Q: The target is a NifU-like protein from Alphaproteobacteria, involved in Fe-S cluster formation, and the binder is a 66-residue minibinder.

Target sequence: MNAPLYNKEILRLAASIPFQERLDSPMASVEKRSPICGSRVTVDVNIDAEGRVSELGMLVRACALGQASASLLAANIIGKTPEELAAARDSLTDWLAGGEGPPDWPGIDIFTPALPHSARHASIRLAFEAAAQAAAEARG

Starting design: QDEDEEKAEAAKAELLELMLDYADETDDDEVIELIVEFFDLASANADTPDDYERIEKRFERAIKNQ

In silico complex, binder last:
Amino acid sequence: MNAPLYNKEILRLAASIPFQERLDSPMASVEKRSPICGSRVTVDVNIDAEGRVSELGMLVRACALGQASASLLAANIIGKTPEELAAARDSLTDWLAGGEGPPDWPGIDIFTPALPHSARHASIRLAFEAAAQAAAEARG
Amino acid sequence: QDEDEEKAEAAKAELLELMLDYADETDDDEVIELIVEFFDLASANADTPDDYERIEKRFERAIKNQ
């Protein structure tokens, strides 16, 4: 029995993305775009003295799956290091490509029905890709 | 100019909440997929209060034909 690609929880996550305001003068800001579907995500990051994300700003223009992914990122990013974000990005990428998973990120298993829908994978990755790059740039 | 952006953000939020209300009232997967189509349109391809108003009218017509 297949779980549907979309469900009410995907829509709830997509409609309630935290931190959807840009930061004033962030330490780093990264925009990622999908050339195929036109999705784009901007992530602003500040890193504290201990090398952990202290503030997040975002602007998200993506399909419901990409918005739900950004929501899960935003809900769990505060306190993460750039290395933890890079690991989450890589684990998500590997899982979507057919590898072991899901990633150790709260709630991410909601995307299990999307595994056979390879056209959707780029949108699911965008927020994690932007956040990992922004955190690495902010740390220097 | 900043006021227009605030109006657009409010209109978007109201439209997405309307779509969630319809999704909560159905268990029909085909209806949910229709709602997602309009959700994607509002989230990725709209910028102005007028855009959201047009999407809302199209959405309500489409959902009533279900």

How does this design sit on the target?

A: Its first two helices form most of the interface. Binder Leu20, Val36 and Phe39 gather around target Leu11, with Leu20 and Phe39 also covering target Ala15. Binder Asp40 and Ser43 hydrogen-bond to the target's Ala64 backbone and Gln67, respectively. Binder Asp24, Asp27 and Asp47 form salt bridges with target Arg12, Lys8 and Arg61. All structures and binding outcomes here are computed predictions, not measurements.

Q: How would binding shift if the binder took on Phe39Met?

A: It would probably strengthen greatly, making this the best design so far. On helix 2, methionine covers target Leu11, Ala14 and Ala15 as phenylalanine does, and adds a backbone hydrogen bond to target Gln67. Binder Ser43 switches from that glutamine to the target's Val60 backbone. A slimmer, flexible side chain may let the helix settle more comfortably.

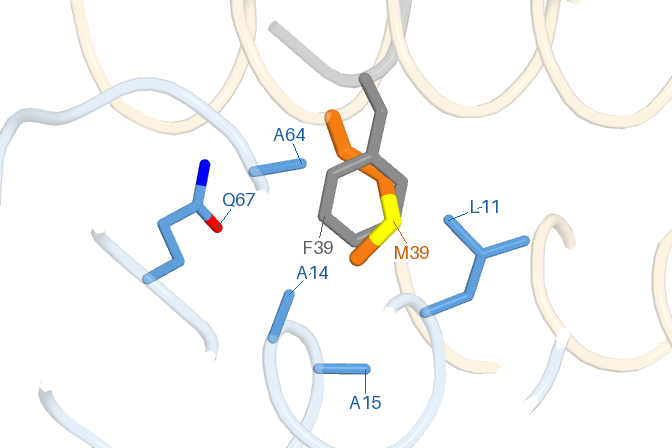
Phe39Met beside target Leu11, Ala14, Ala15 and Gln67, with the old side chain gray, the new one orange and target residues blue. Each close-up shows one of several predicted models, with close polar atoms joined by dashes; the text counts only contacts that most of the models share.

Q: Give me a call on Val36Gly: keep, cut, or indifferent?

A: Keep; predicted binding improves. Valine rests against target Tyr6, whereas glycine only grazes target Tyr6, Leu11 and Ala64. Binder Asp40 gains a hydrogen bond to that tyrosine, and binder Ile32 moves from target Leu11 to Asn7 and Lys8. Glycine usually costs helix stability, so the extra room presumably outweighs that cost.

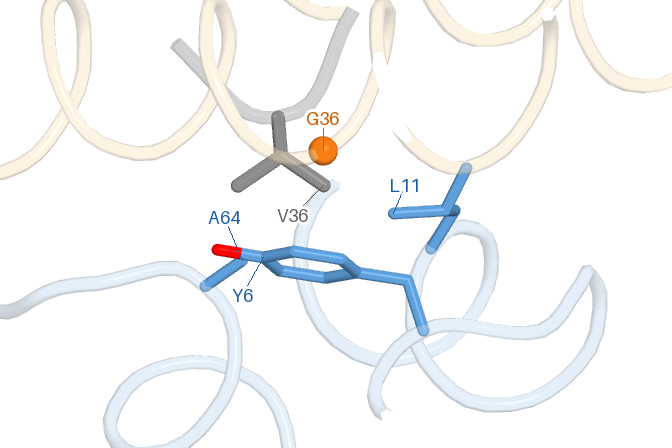
Val36Gly with target Tyr6, Leu11 and Ala64.

Q: Does the Leu16Val variant hold on to the target more tightly?

A: Seemingly not; its modelled grip loosens, so leucine stays. Either residue on helix 1 touches target Ala15, but elsewhere binder Asp40 loses its salt bridge to target Arg120, and binder Ser43 and Ala44 lose contacts with target Ala62. New hydrogen bonds to target Lys8, Val60 and Gln67 apparently fail to compensate.

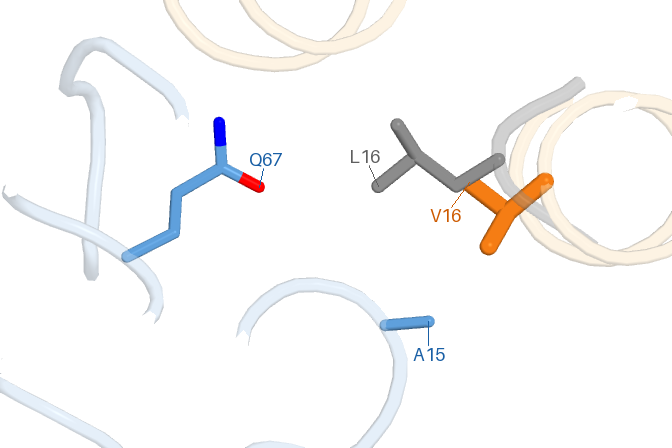
Leu16Val with target Ala15 and Gln67.

Q: How would binding shift with Asp27Glu?

A: It would probably not shift, and aspartate stays. Both acids form a salt bridge from the binder's loop to target Lys8, which suggests that this pairing tolerates a longer side chain.

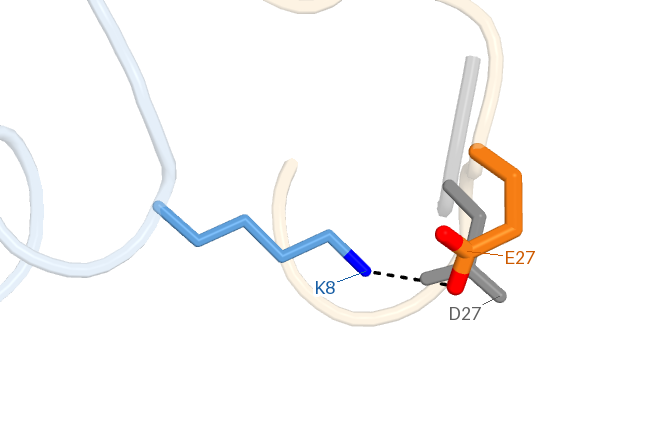
Asp27Glu with target Lys8.

Q: What is your call on Glu33Gln: keep, cut, or indifferent?

A: Keep; computed binding improves. Glutamate on helix 2 lies against target Tyr6. Glutamine retains that contact, reaches target Pro4 and hydrogen-bonds to the backbone of target Leu5 and Tyr6. A neutral amide can both donate and accept hydrogen bonds, which may suit this loop.

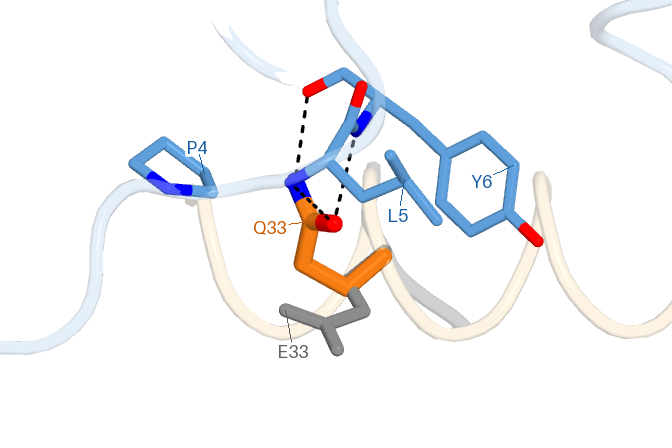
Glu33Gln with target Pro4, Leu5 and Tyr6.

Q: Does the Ala44Leu variant hold on more tightly?

A: Seemingly not; its predicted grip stays similar, and the edit is set aside. Like alanine, leucine at this end of helix 2 touches target Ala62 and makes a backbone hydrogen bond to target Arg61. Nearby hydrogen bonds rearrange, but the added bulk finds no new partner.

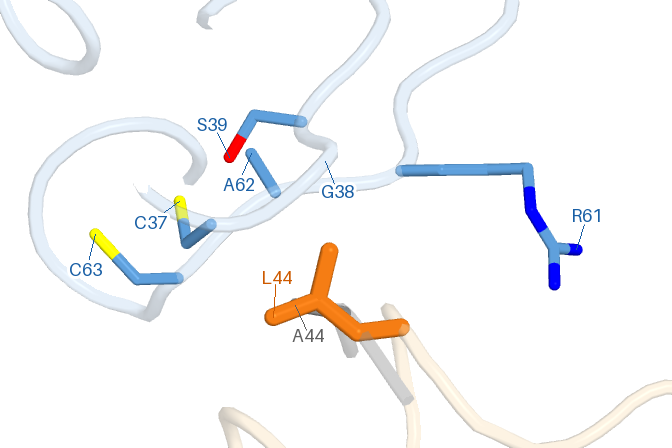
Ala44Leu with target Ser39, Arg61, Ala62 and their neighbours.

Q: What would Leu20Lys + Met39Phe + Ala46Ser do to binding?

A: It would likely weaken sharply, so none is carried forward. Beforehand, binder Leu20 covers target Leu11, Arg12 and Ala15, binder Met39 meets that same leucine, and binder Ala46 skims target Arg61. The variant cannot be placed reliably, so its contacts are unknown. Lysine would plausibly be unwelcome on a hydrophobic patch beside an arginine, but the edits' effects cannot be separated.

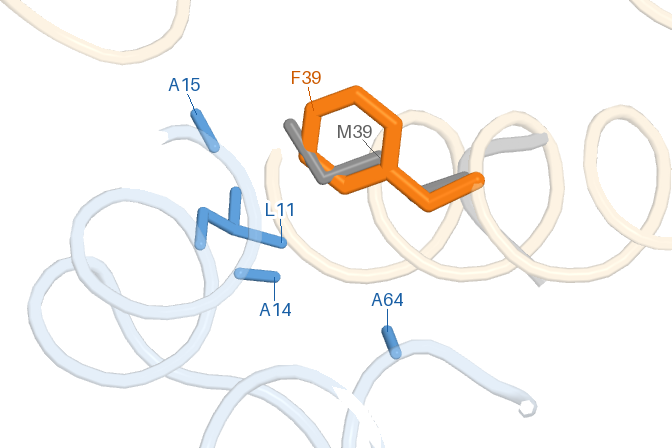
The Met39Phe edit with target Leu11, Ala14, Ala15 and Ala64.

Q: Keep, cut, or indifferent on Asp40Ser + Ala44Leu + Lys57Arg?

A: Keep all three; binding is expected to improve. Serine preserves aspartate's hydrogen bonds to target Tyr6 and the Ala64 backbone, along with its contact with target Cys63. The salt bridge to target Arg120 passes from binder Asp40 to binder Glu37. Leucine gives up the backbone bond to target Arg61 but now reaches target Ser39 as well as Ala62. Binder position 57, on helix 3, has no lasting contact either way. Ala44Leu alone is neutral, so the gain seems to need at least one of its companions.

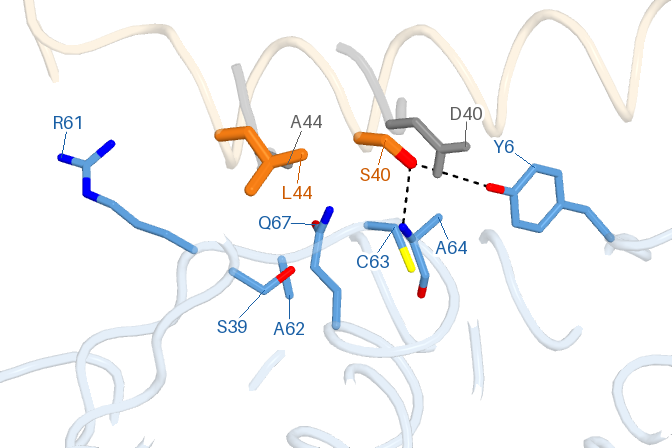
Asp40Ser + Ala44Leu with target Tyr6, Ser39, Ala62, Cys63 and Ala64.

Q: Does the Phe38Thr variant grip the target more firmly?

A: Seemingly not; the modelled grip is similar, and phenylalanine stays. Although this position lies on helix 2, neither side chain steadily engages the target. Binder Leu20 slips off target Leu11 at no evident cost.

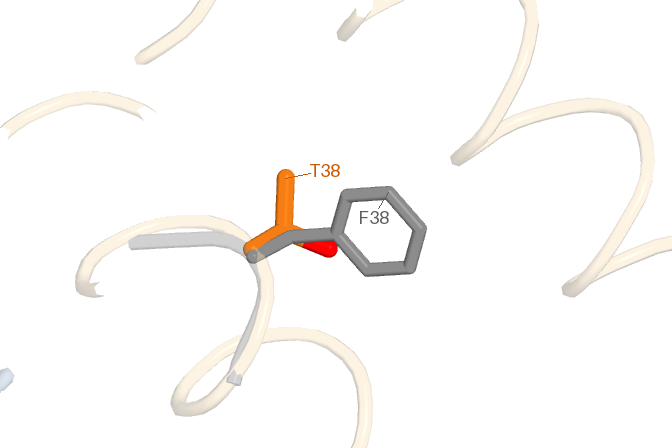
Phe38Thr, with no target residue near enough to draw.

Q: How would binding respond to Leu16Ile?

A: It would probably not change, so leucine remains. Both residues rest on target Ala15. Isoleucine branches like valine but matches leucine in size, hinting that valine's drawback here is its smaller size.

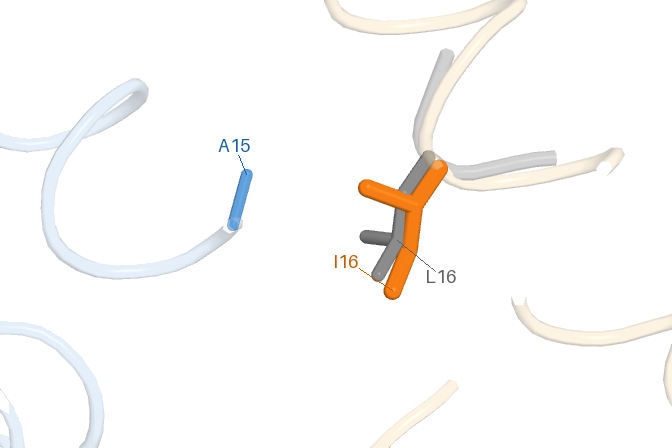
Leu16Ile with target Ala15.

Q: Give me a call on Glu9Ala + Met39Phe + Leu44Ala.

A: Cut; predicted binding worsens. Binder position 9 has no steady partner before or after. Phenylalanine spreads beyond target Leu11 to Ala14, Ala15 and Ala64 but lacks methionine's backbone bond to target Gln67. Binder Ala44 lets go of target Ser39 and regains a backbone bond to target Arg61. The links from binder Leu16 to target Ala15 and binder Ser43 to target Val60 also disappear. The ring may alter how the helix sits, though this variant does not isolate it.

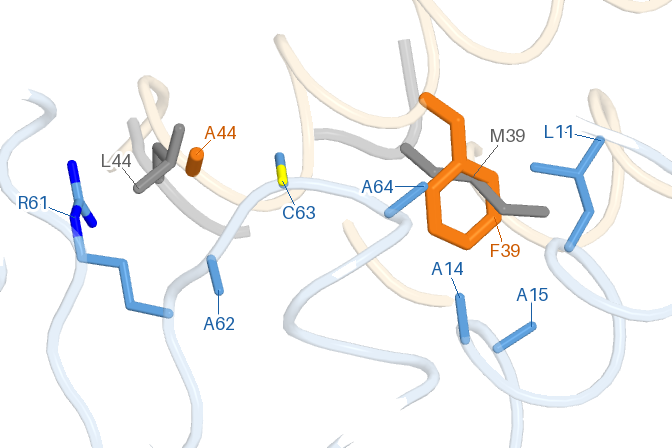
Met39Phe + Leu44Ala with target Leu11, Ala14, Ala15, Arg61, Ala62 and Ala64.

Q: Does the Ser43Asp variant hold on more tightly?

A: Seemingly not; its computed grip loosens, and serine stays. From helix 2, serine hydrogen-bonds to the backbone of target Val60 and Ala62. Aspartate keeps the Ala62 bond and leans on target Arg61, but loses the Val60 bond. A likely reason is that a hydroxyl can donate a hydrogen bond, while a carboxylate cannot.

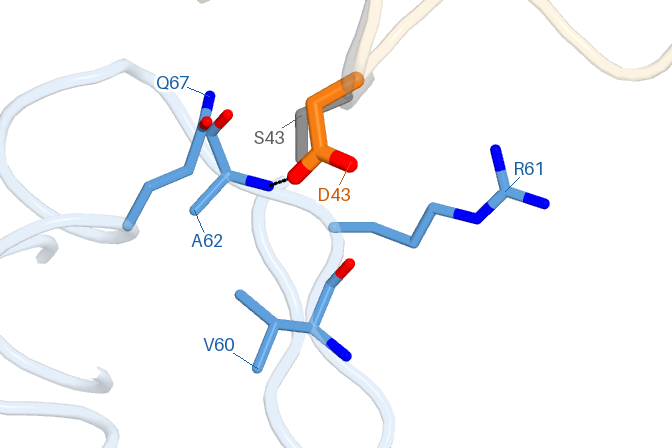
Ser43Asp with target Val60, Arg61, Ala62 and Gln67.

Q: How would binding shift if the binder took on Glu6Arg?

A: It would probably stay level, so the edit is dropped. Neither residue, early in the binder chain, keeps contact with the target, which may explain why reversing the charge matters little.

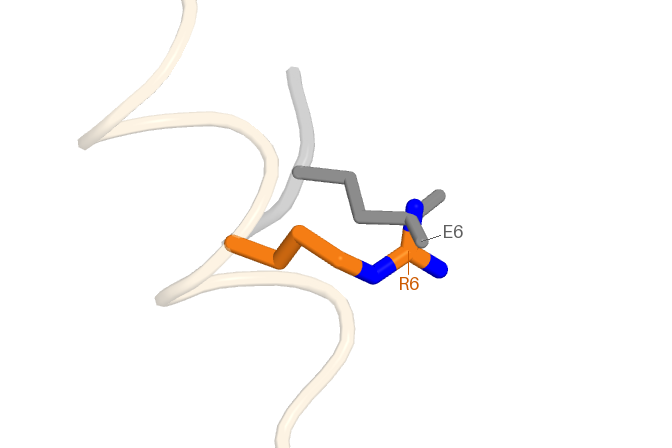
Glu6Arg, with no target residue within drawing range.

Q: Keep, cut, or indifferent on Gly36Leu?

A: Cut; modelled binding worsens. Where glycine hardly meets the target, leucine presses against its Tyr6, Ile10, Leu11 and Ala64. Some neighbours gain packing too, but binder Gln33 loses its bond to the target's Leu5 backbone, binder Ile32 leaves target Tyr6, and binder Leu20 leaves target Arg12. With valine also trailing glycine, bulk here appears to disturb the surrounding fit.

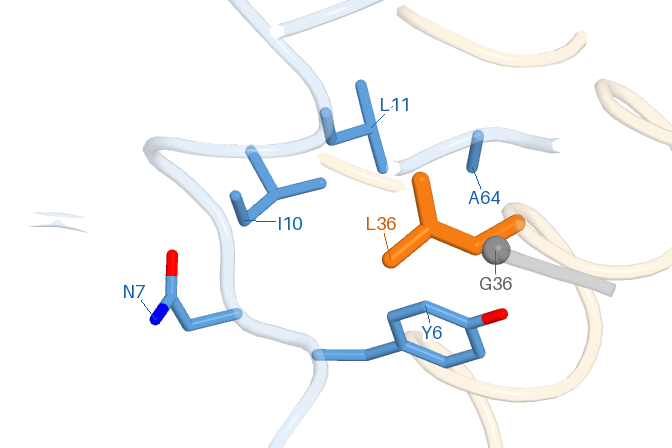
Gly36Leu with target Tyr6, Ile10, Leu11 and Ala64.

Q: Does Glu9Ala on its own tighten the hold?

A: Seemingly not; the predicted hold is similar, and glutamate stays. Neither residue on helix 1 has a stable target contact. This points to the other two edits as the source of the loss in Glu9Ala + Met39Phe + Leu44Ala.

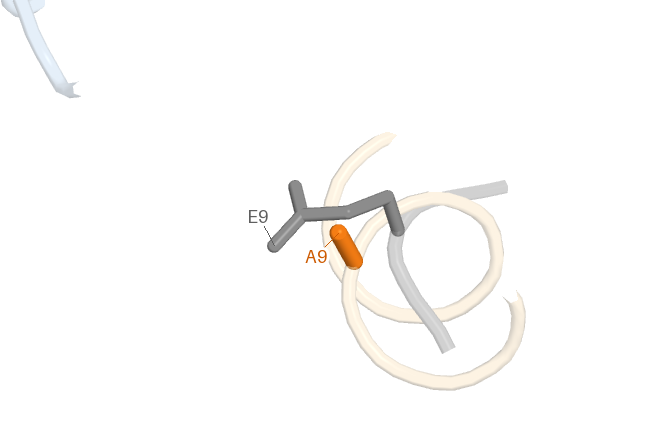
Glu9Ala, with no target residue close enough to show.

Q: What would Asn65Ala do to binding?

A: Probably nothing of note, so asparagine remains. This position on helix 3 stays out of the interface with either residue. Binder Leu20 loses touch with target Leu11, again without apparent effect.

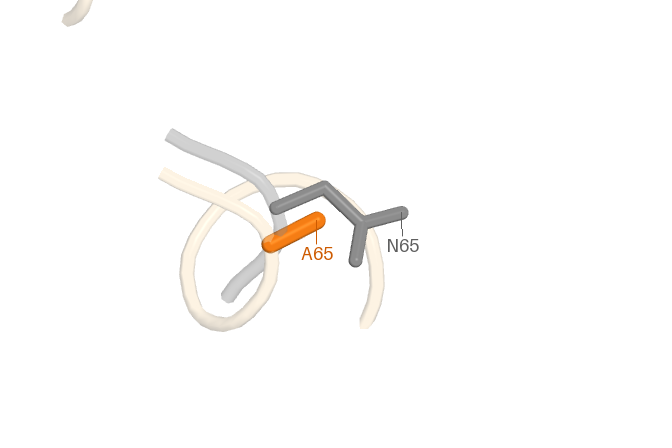
Asn65Ala, with no target residue near enough to appear.

Q: What is your call on Lys12Ser?

A: Indifferent; computed binding is flat, and lysine stays. From helix 1 it only brushes target Gln20, and serine has no lasting contact, so there seems little to lose. Binder Leu20 comes off target Leu11 here too.

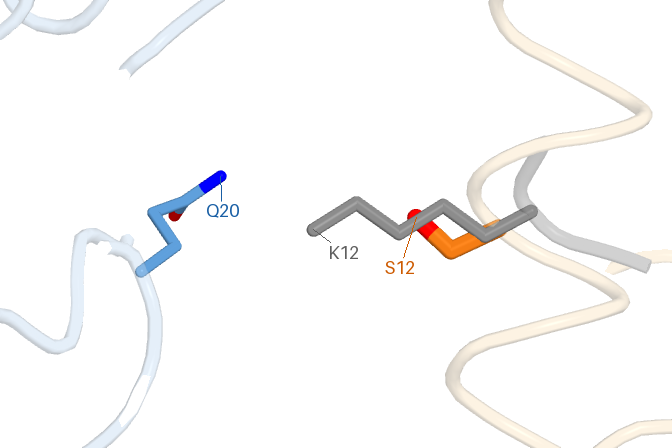
Lys12Ser with target Gln20.

Q: Does the Gln33Glu + Met39Phe + Leu44Ala variant hold on more tightly?

A: Seemingly not; its predicted grip loosens, and the best design so far stands. Glutamate keeps glutamine's bonds to the backbone of target Leu5 and Tyr6, so those bonds alone cannot explain glutamine's earlier advantage. Phenylalanine again trades the backbone bond to target Gln67 for broader packing, alanine loses target Ser39, and binder Ser43 loses its bond to target Val60. No single edit can take the blame.

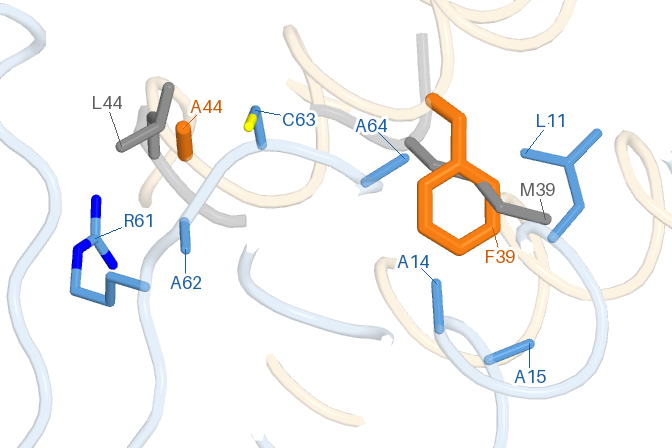
Met39Phe + Leu44Ala with target Leu11, Ala14, Ala15, Ala62 and Ala64.

Q: Which design comes out best overall?

A: The one carrying Glu33Gln + Val36Gly + Phe39Met + Asp40Ser + Ala44Leu + Lys57Arg. It is predicted to bind far better than the start, and its interface is modelled with confidence.

Final design: QDEDEEKAEAAKAELLELMLDYADETDDDEVIQLIGEFMSLASLNADTPDDYERIERRFERAIKNQ

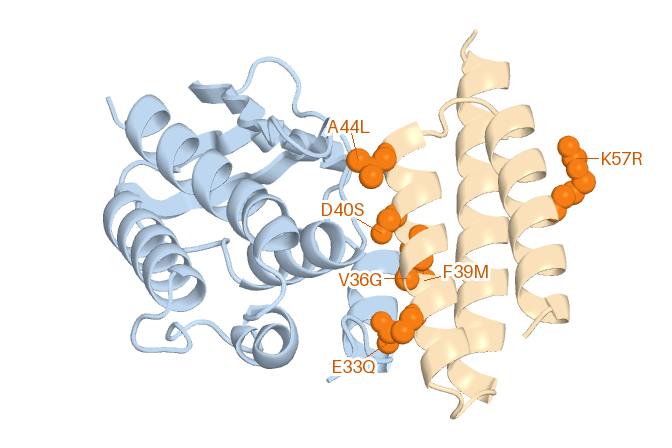
The whole final complex, with the target pale blue, the binder pale orange and side chains that differ from the start as orange spheres.

Q: What does this target want from a binder?

A: The predictions favor hydrophobic cover for the target's Leu11 and Ala15, supplied by binder Leu20, Ile35, a flexible Met39 and leucine or isoleucine at 16, with glycine leaving room at 36. Against the target's loops, they favor binder Gln33 by target Leu5 and Tyr6, and binder Ser43 by target Val60 and Ala62. Binder Ser40 and Leu44 are favored as part of a set with Arg57. Acids at binder positions 24, 27, 37 and 47 pair with target Arg12, Lys8, Arg120 and Arg61, respectively.

On the binder, the predictions disfavor bulk at 36, phenylalanine at 39, aspartate at 43, valine at 16 and, less certainly, lysine at 20. Single edits away from the interface change little, and a side chain that touches more of the target can still weaken predicted binding.